# Tuning an antibody Fv against a DUF721 domain-containing protein

The target was a bacterial DUF721 domain-containing protein.

Target sequence: MRKKNTELLSDVIRQVLREHHLDRPLNEKRLIESWPLVLGTNIMQYTSELVVKNRILYVTLTSSVLRHDLFMSREEIKKSLNDRVGVEVIVDIVFK

Starting Fv, numbered sequentially along each chain: VH: QVQLVQSGAEVKKPGSSVKVSCKASGGTLSNVRISWVRQAPGQGLEYLGYILPKIDWARYNQKFKGRVTITADKSTSTAYMELSSLRSEDTAVYYCARTDYDNETGKTRAYWGQGTMVTVSS VL: DVVMTQSPLSLPVTLGQPASISCRSSQSLPKEFGYIYLYWFQQRPGQSPRRLIYKVSNRDSGVPDRFSGSGSGTDFTLKISRVEAEDVGVYYCMQILEFPATFGQGTKLEIK

This is the structural model for those sequences.
Amino acid sequence: MRKKNTELLSDVIRQVLREHHLDRPLNEKRLIESWPLVLGTNIMQYTSELVVKNRILYVTLTSSVLRHDLFMSREEIKKSLNDRVGVEVIVDIVFK
Amino acid sequence: QVQLVQSGAEVKKPGSSVKVSCKASGGTLSNVRISWVRQAPGQGLEYLGYILPKIDWARYNQKFKGRVTITADKSTSTAYMELSSLRSEDTAVYYCARTDYDNETGKTRAYWGQGTMVTVSS
Amino acid sequence: DVVMTQSPLSLPVTLGQPASISCRSSQSLPKEFGYIYLYWFQQRPGQSPRRLIYKVSNRDSGVPDRFSGSGSGTDFTLKISRVEAEDVGVYYCMQILEFPATFGQGTKLEIK
């Protein structure tokens, strides 16, 4: 009885740690999928590239007004994207 | 040339809401930013927030703690600002301001509405 | 928020003489996309604000060439080379790089 409960807790701890190590590419995918959820689906007409590299989201926008105005909101956008995933996936956004 | 025409003056009681309209006469709401700015009597200018109608995305000054909502209707070329839970300190002239962007040159053009006086009194 | 501090707050000027208005930001305004997003507005008595200068030094359409803007970092200046009667009003600087956009307190220009 006690040994079984101790082994189950240890297994749960190991599973959580493994899931965190294995979930990095999934969390990056979820963050990228959140882009139109945070900014609205119409943003996709003007977004030519979205990639996460080294905890930075690189965004290529085909509209200069959007590039400028979304850059001014970069901290709020970053927070909204990370909040939708539930973990801090990115620490910065770069607009090009 | 674009002209911005705002809705008329309003007198409101504390705790109520006000919704100010701003209609563009000419041009589209594509490739523009619509900002809202207020000016209390005898005071300077204060920024409320903006909307990018192209993507229907708005941002608000946190000073207003979620009391402000900015929207746009592209079919009528009209932007709206709603301020809720009104206080006497919200007595001001409310301006809409439009910035049009030229994607190729980076040049912008700015237009301001005539202002809407909102008076909050008990 | 970025604080924009104007000086002077009151500017009496003799007709035909130059005028200069200073605007200082509480933090450096860097270049983004090749520009510093610093703006100047004029509000004539009883009127809506009008943009005079965008991106530090670019005059808006219909703005006389006696108006000029300059500056970088934290320090920006609006100059009027020869003040005319129609220049009476309040002048505001504004930054929009760090949200929310913030204005200086205003400089009231009067003819003495």

All structures and binding outcomes described here came from a model, and none was measured.

## 1. Heavy-chain Y101F

Heavy-chain Y101, in CDR-H3, rested against target V65. Replacing it with phenylalanine was predicted to diminish binding. The variant could not be placed on the target with confidence. Only the hydroxyl had been removed, which suggests that it mattered, although the contact with V65 did not explain why.

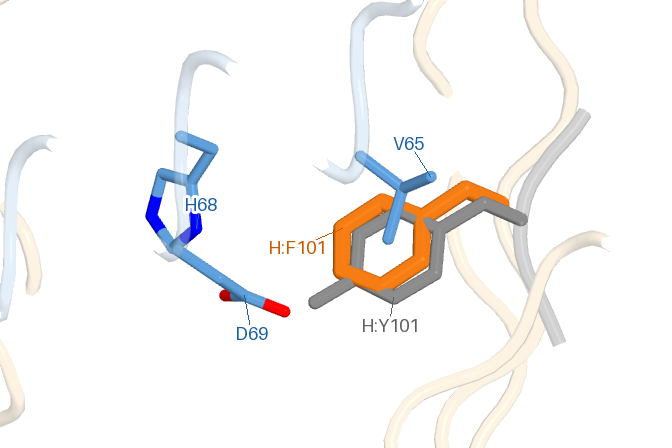
Heavy-chain Y101F with target V65, H68 and D69, showing the old side chain in gray, the new one in orange and the target residues in blue. These views use one predicted model apiece and draw its polar contacts as dashes; the discussion ignores those that don't recur across predictions.

## 2. Heavy-chain N31I

In CDR-H1, heavy-chain N31 only grazed target S63 and V65. With isoleucine in its place, predicted binding was essentially unchanged, and the mutation was not kept.

The isoleucine lay against target Y46 and V65. Backbone hydrogen bonds appeared elsewhere, but heavy-chain R33 lost its packing against target D69, as did heavy-chain K54 against target L66. These changes may have offset one another.

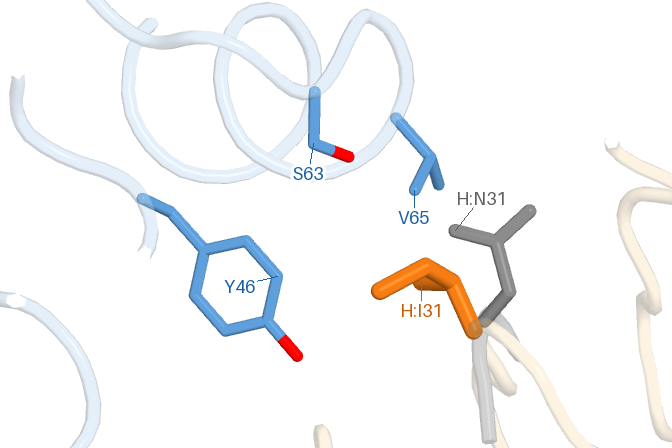
Heavy-chain N31I beside target Y46, S63 and V65.

## 3. Heavy-chain W57D

This mutation put aspartate in place of heavy-chain W57, a CDR-H2 residue that touched L39 on a target helix. The result was a large predicted loss of binding, and no reliable complex emerged. A short, charged side chain probably could not replace the broad nonpolar face that tryptophan offered the leucine.

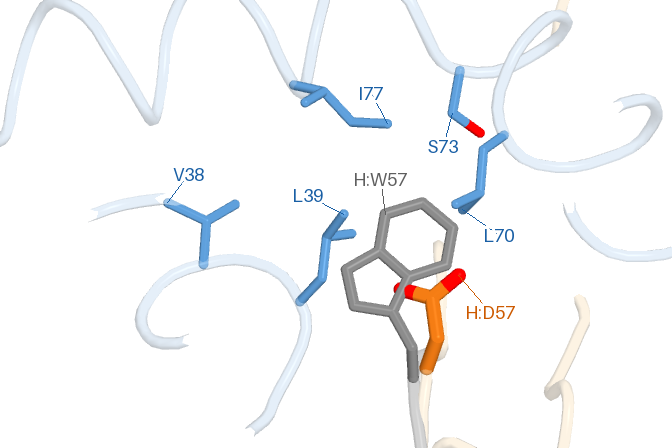
Heavy-chain W57D laid onto the earlier design's pose, with target V38, L39, L70, S73 and I77.

## 4. Heavy-chain R59E

Heavy-chain R59, in CDR-H2, hydrogen-bonded to target S73 and the backbone of M72. It also lay against target S73 and E76, forming a salt bridge with the latter. Reversing its charge with glutamate was predicted to impair binding severely.

The variant's binding mode was uncertain. Glutamate cannot donate arginine's hydrogen bonds and would face another negative charge at target E76, so lost bonds and repulsion were both likely causes.

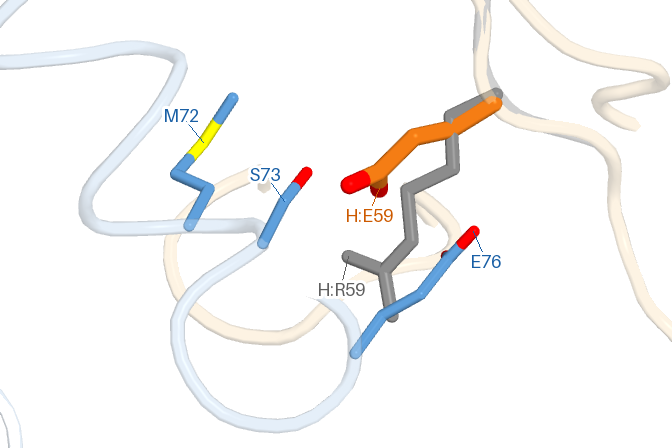
Heavy-chain R59E laid onto the earlier design's pose, with target M72, S73 and E76.

## 5. Light-chain E98I

Light-chain E98, in CDR-L3, formed a salt bridge with target R74. Isoleucine here brought neither a predicted gain nor a loss, so glutamate stayed. The new side chain made no lasting contact with the target. The bridge was apparently worth little, as is common when water competes for both charges.

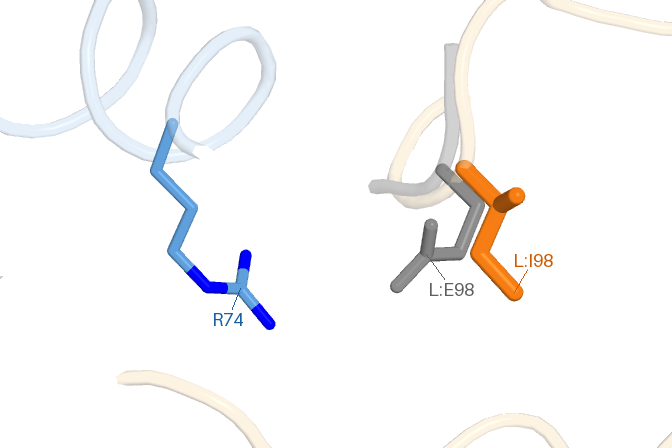
Light-chain E98I with target R74.

## 6. Light-chain E32W

Tryptophan replaced light-chain E32, a CDR-L1 residue lying against target F71. Predicted binding stayed about level, and the variant was set aside.

The larger side chain reached both F71 and R74 on the target, and light-chain Y37 picked up target M72. However, light-chain E98 lost its salt bridge, light-chain L97 left target F71, and heavy-chain Y50 lost its hydrogen bond to the target D69 backbone. The added bulk seemed to trade one set of contacts for another.

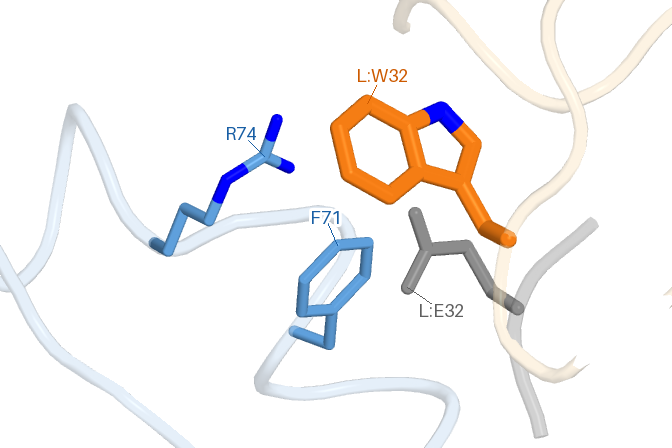
Light-chain E32W beside target F71 and R74.

## 7. Light-chain F33V

The ring of light-chain F33, in CDR-L1, sat against the helical target residues R67, H68 and F71. Shrinking it to valine led to a predicted loss of binding. No dependable arrangement of the complex was found. Reduced packing may have contributed in this design, but that did not establish a need for an aromatic ring.

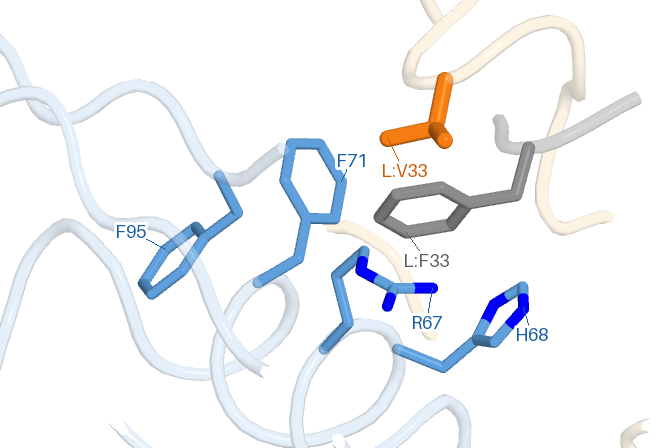
Light-chain F33V with target R67, H68, F71 and F95.

## 8. Heavy-chain L52M

Heavy-chain L52, in CDR-H2, nestled against target L66 and D69. Methionine at this position was predicted to impair binding, and the model could not settle on a bound structure. Both residues are hydrophobic, so shape was the likelier problem: methionine is longer, unbranched and more flexible.

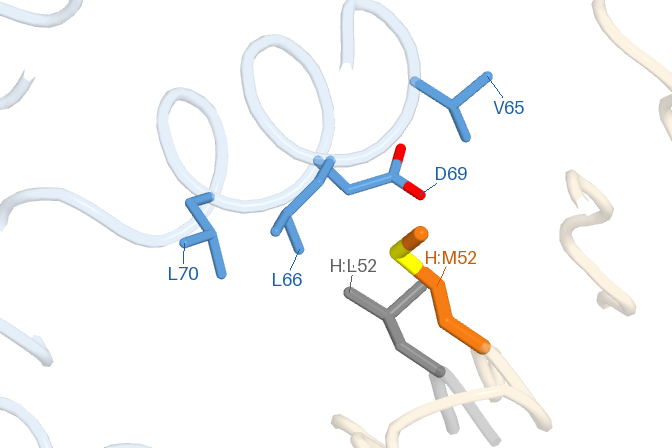
Heavy-chain L52M among target V65, L66, D69 and L70.

## 9. Heavy-chain L52V

The same heavy-chain leucine, in contact with target L66 and D69, was next shortened to valine. This made little difference to predicted binding, and leucine was retained.

Valine still reached both residues. Target H68 gained hydrogen bonds to heavy-chain R33 and the light-chain I96 backbone, while losing contact with light-chain F33. Taken with the methionine variant, this suggested that the site suited a compact, branched side chain.

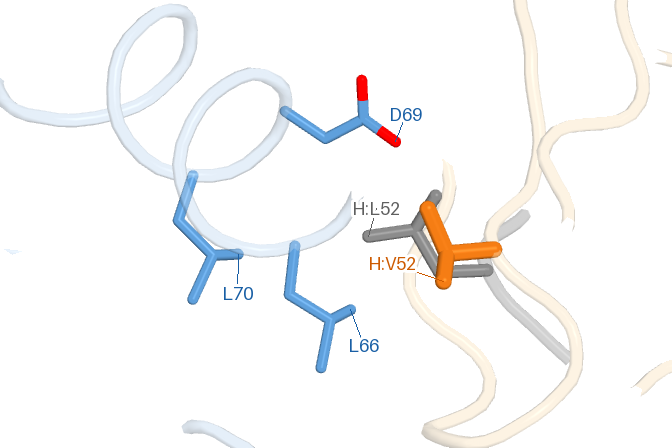
Heavy-chain L52V with target L66, D69 and L70.

## 10. Heavy-chain R33H

In CDR-H1, heavy-chain R33 pressed against target D69 and formed a salt bridge with it. The change to histidine was predicted to diminish binding, and it left the placement of the Fv in doubt. Histidine is shorter and mostly uncharged at neutral pH, so it probably could not maintain the pairing with aspartate.

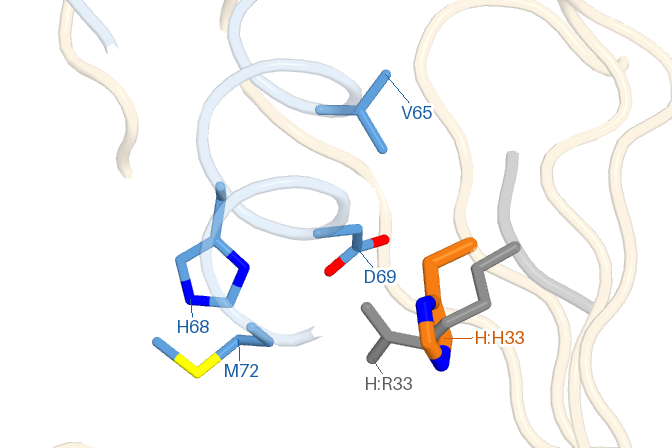
Heavy-chain R33H near target V65, H68, D69 and M72.

## 11. Heavy-chain W57R

Heavy-chain W57, the partner of target L39, was changed this time to arginine. A predicted loss of binding followed, though a less severe one than with aspartate. Again there was no trustworthy structure to inspect. Arginine's long aliphatic stem may have partly substituted for the ring, but neither charge appeared to suit this nonpolar patch.

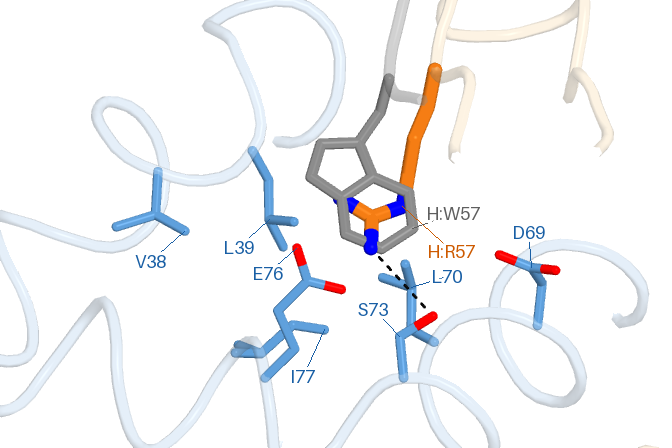
Heavy-chain W57R with target residues including L39, L70, E76 and I77.

## 12. Light-chain G34D

Light-chain G34, in CDR-L1, had no persistent contact with the target. Introducing aspartate was predicted to be roughly neutral, leaving the starting Fv as the best design so far. The aspartate did not engage the target either, which probably explained the tolerance, although heavy-chain Y50 lost its hydrogen bond to the target D69 backbone.

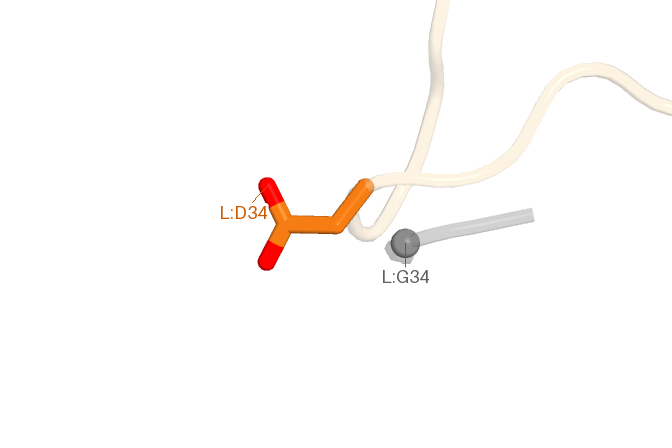
Light-chain G34D, with no target residue close enough to be drawn.

## 13. Heavy-chain K54A

Heavy-chain K54, in CDR-H2, lay against target Y46 and L66. Trimming it to alanine was predicted to boost binding, and this variant became the best design so far.

Alanine kept the contact with target Y46 but not L66, and the neighboring heavy-chain I55 now also reached target L70. Removing a flexible, charged side chain from a largely hydrophobic surface may have lowered the cost of shedding water and let the loop fit more closely.

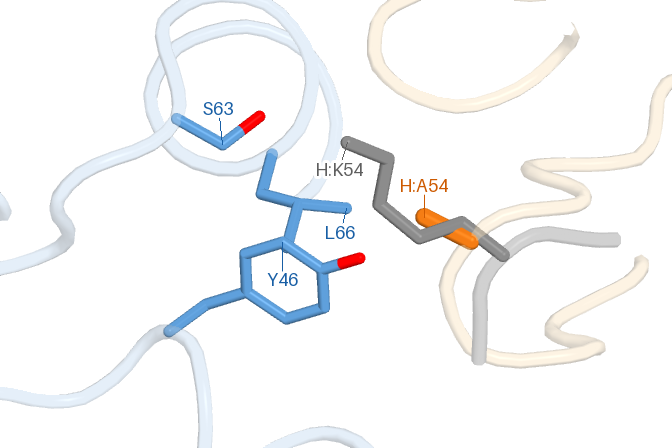
Heavy-chain K54A beside target Y46, S63 and L66.

## 14. Light-chain F33T

In the design carrying heavy-chain K54A, light-chain F33 touched target R67, F71 and F95. Exchanging it for threonine left predicted binding much as it was, and the mutation was not carried forward.

Threonine touched only target F71, so the ring's wider contacts appeared dispensable here. The contacts did not explain why the similarly sized valine had fared worse. Threonine is more polar, but the two mutations were also made in different backgrounds.

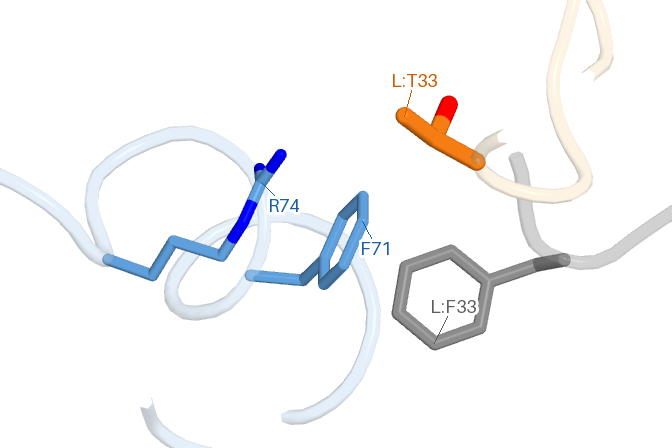
Light-chain F33T with target F71 and R74, the old binder laid onto the new pose.

## 15. Light-chain L97N

Light-chain L97, in CDR-L3, leaned on target F71 and M72 in the best design so far. Substituting asparagine produced a predicted gain in binding, and the mutation was kept alongside heavy-chain K54A.

The asparagine merely brushed target M72, so direct contacts did not account for the gain. A polar residue may have better suited the loop's conformation or its exposure to water.

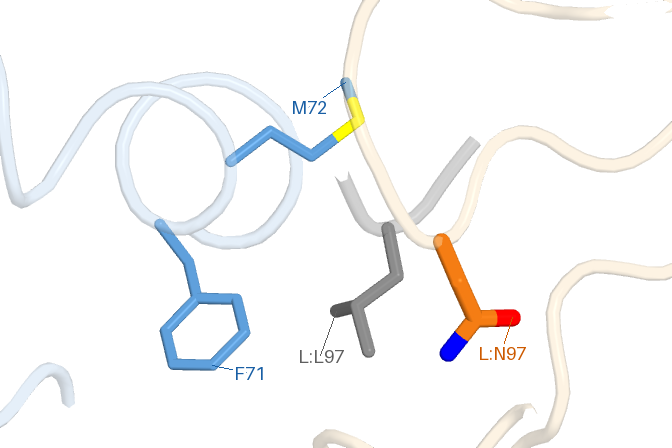
Light-chain L97N next to target F71 and M72.

## 16. Light-chain I96F

Also in CDR-L3, light-chain I96 touched target M72 and hydrogen-bonded through its own backbone to target H68. Phenylalanine here was predicted to improve binding, and it joined the two mutations already kept.

The backbone bond survived, and the ring lay against both H68 and M72. A broader aromatic face probably covered this part of the target helix more fully, and such rings often pair well with histidine and methionine.

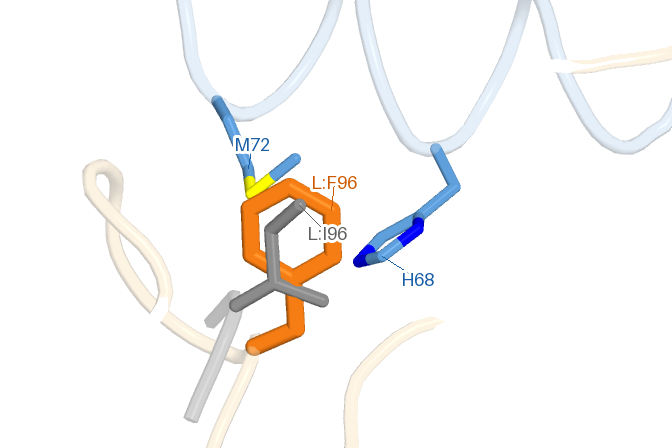
Light-chain I96F with target H68 and M72.

## The final design

The best design overall combined heavy-chain K54A with light-chain L97N and I96F. Together they gave a large predicted gain in binding over the starting Fv, with a confidently modelled interface.

Final sequence: VH: QVQLVQSGAEVKKPGSSVKVSCKASGGTLSNVRISWVRQAPGQGLEYLGYILPAIDWARYNQKFKGRVTITADKSTSTAYMELSSLRSEDTAVYYCARTDYDNETGKTRAYWGQGTMVTVSS VL: DVVMTQSPLSLPVTLGQPASISCRSSQSLPKEFGYIYLYWFQQRPGQSPRRLIYKVSNRDSGVPDRFSGSGSGTDFTLKISRVEAEDVGVYYCMQFNEFPATFGQGTKLEIK

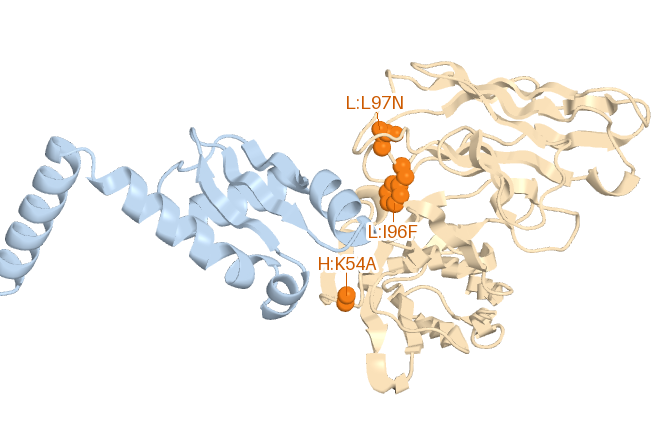
The whole final complex, with the target in pale blue, the binder in pale orange and the side chains that differ from the start as orange spheres.

## What this target wants from a binder

The predictions favored arginines opposite the target's acidic helical residues: heavy-chain R33 at D69 and heavy-chain R59 at E76. Nearby, heavy-chain Y50 hydrogen-bonded to the target D69 backbone, and heavy-chain N103 bonded to target T62 and S64, though neither position was varied.

On the target's hydrophobic surface, the predictions favored a largely nonpolar CDR-H2 tip. This meant heavy-chain W57 against target L39, L70 and I77, leucine or valine at heavy-chain 52, and alanine rather than lysine at heavy-chain 54, beside the extensively packed I55. In CDR-H3, tyrosine was preferred to phenylalanine at heavy-chain 101.

In the light chain, the favored pairing was an aromatic residue at 96, facing target H68 and M72, with a polar asparagine at 97. Light-chain 32, 34 and 98 tolerated the mutations tried, while light-chain 33 gave mixed results, with valine disfavored.

The predictions argued against giving up either arginine, placing a charge at heavy-chain 57, or using methionine at heavy-chain 52. Extra hydrophobic contact, as at heavy-chain 31 and light-chain 32, did not by itself bring a predicted gain.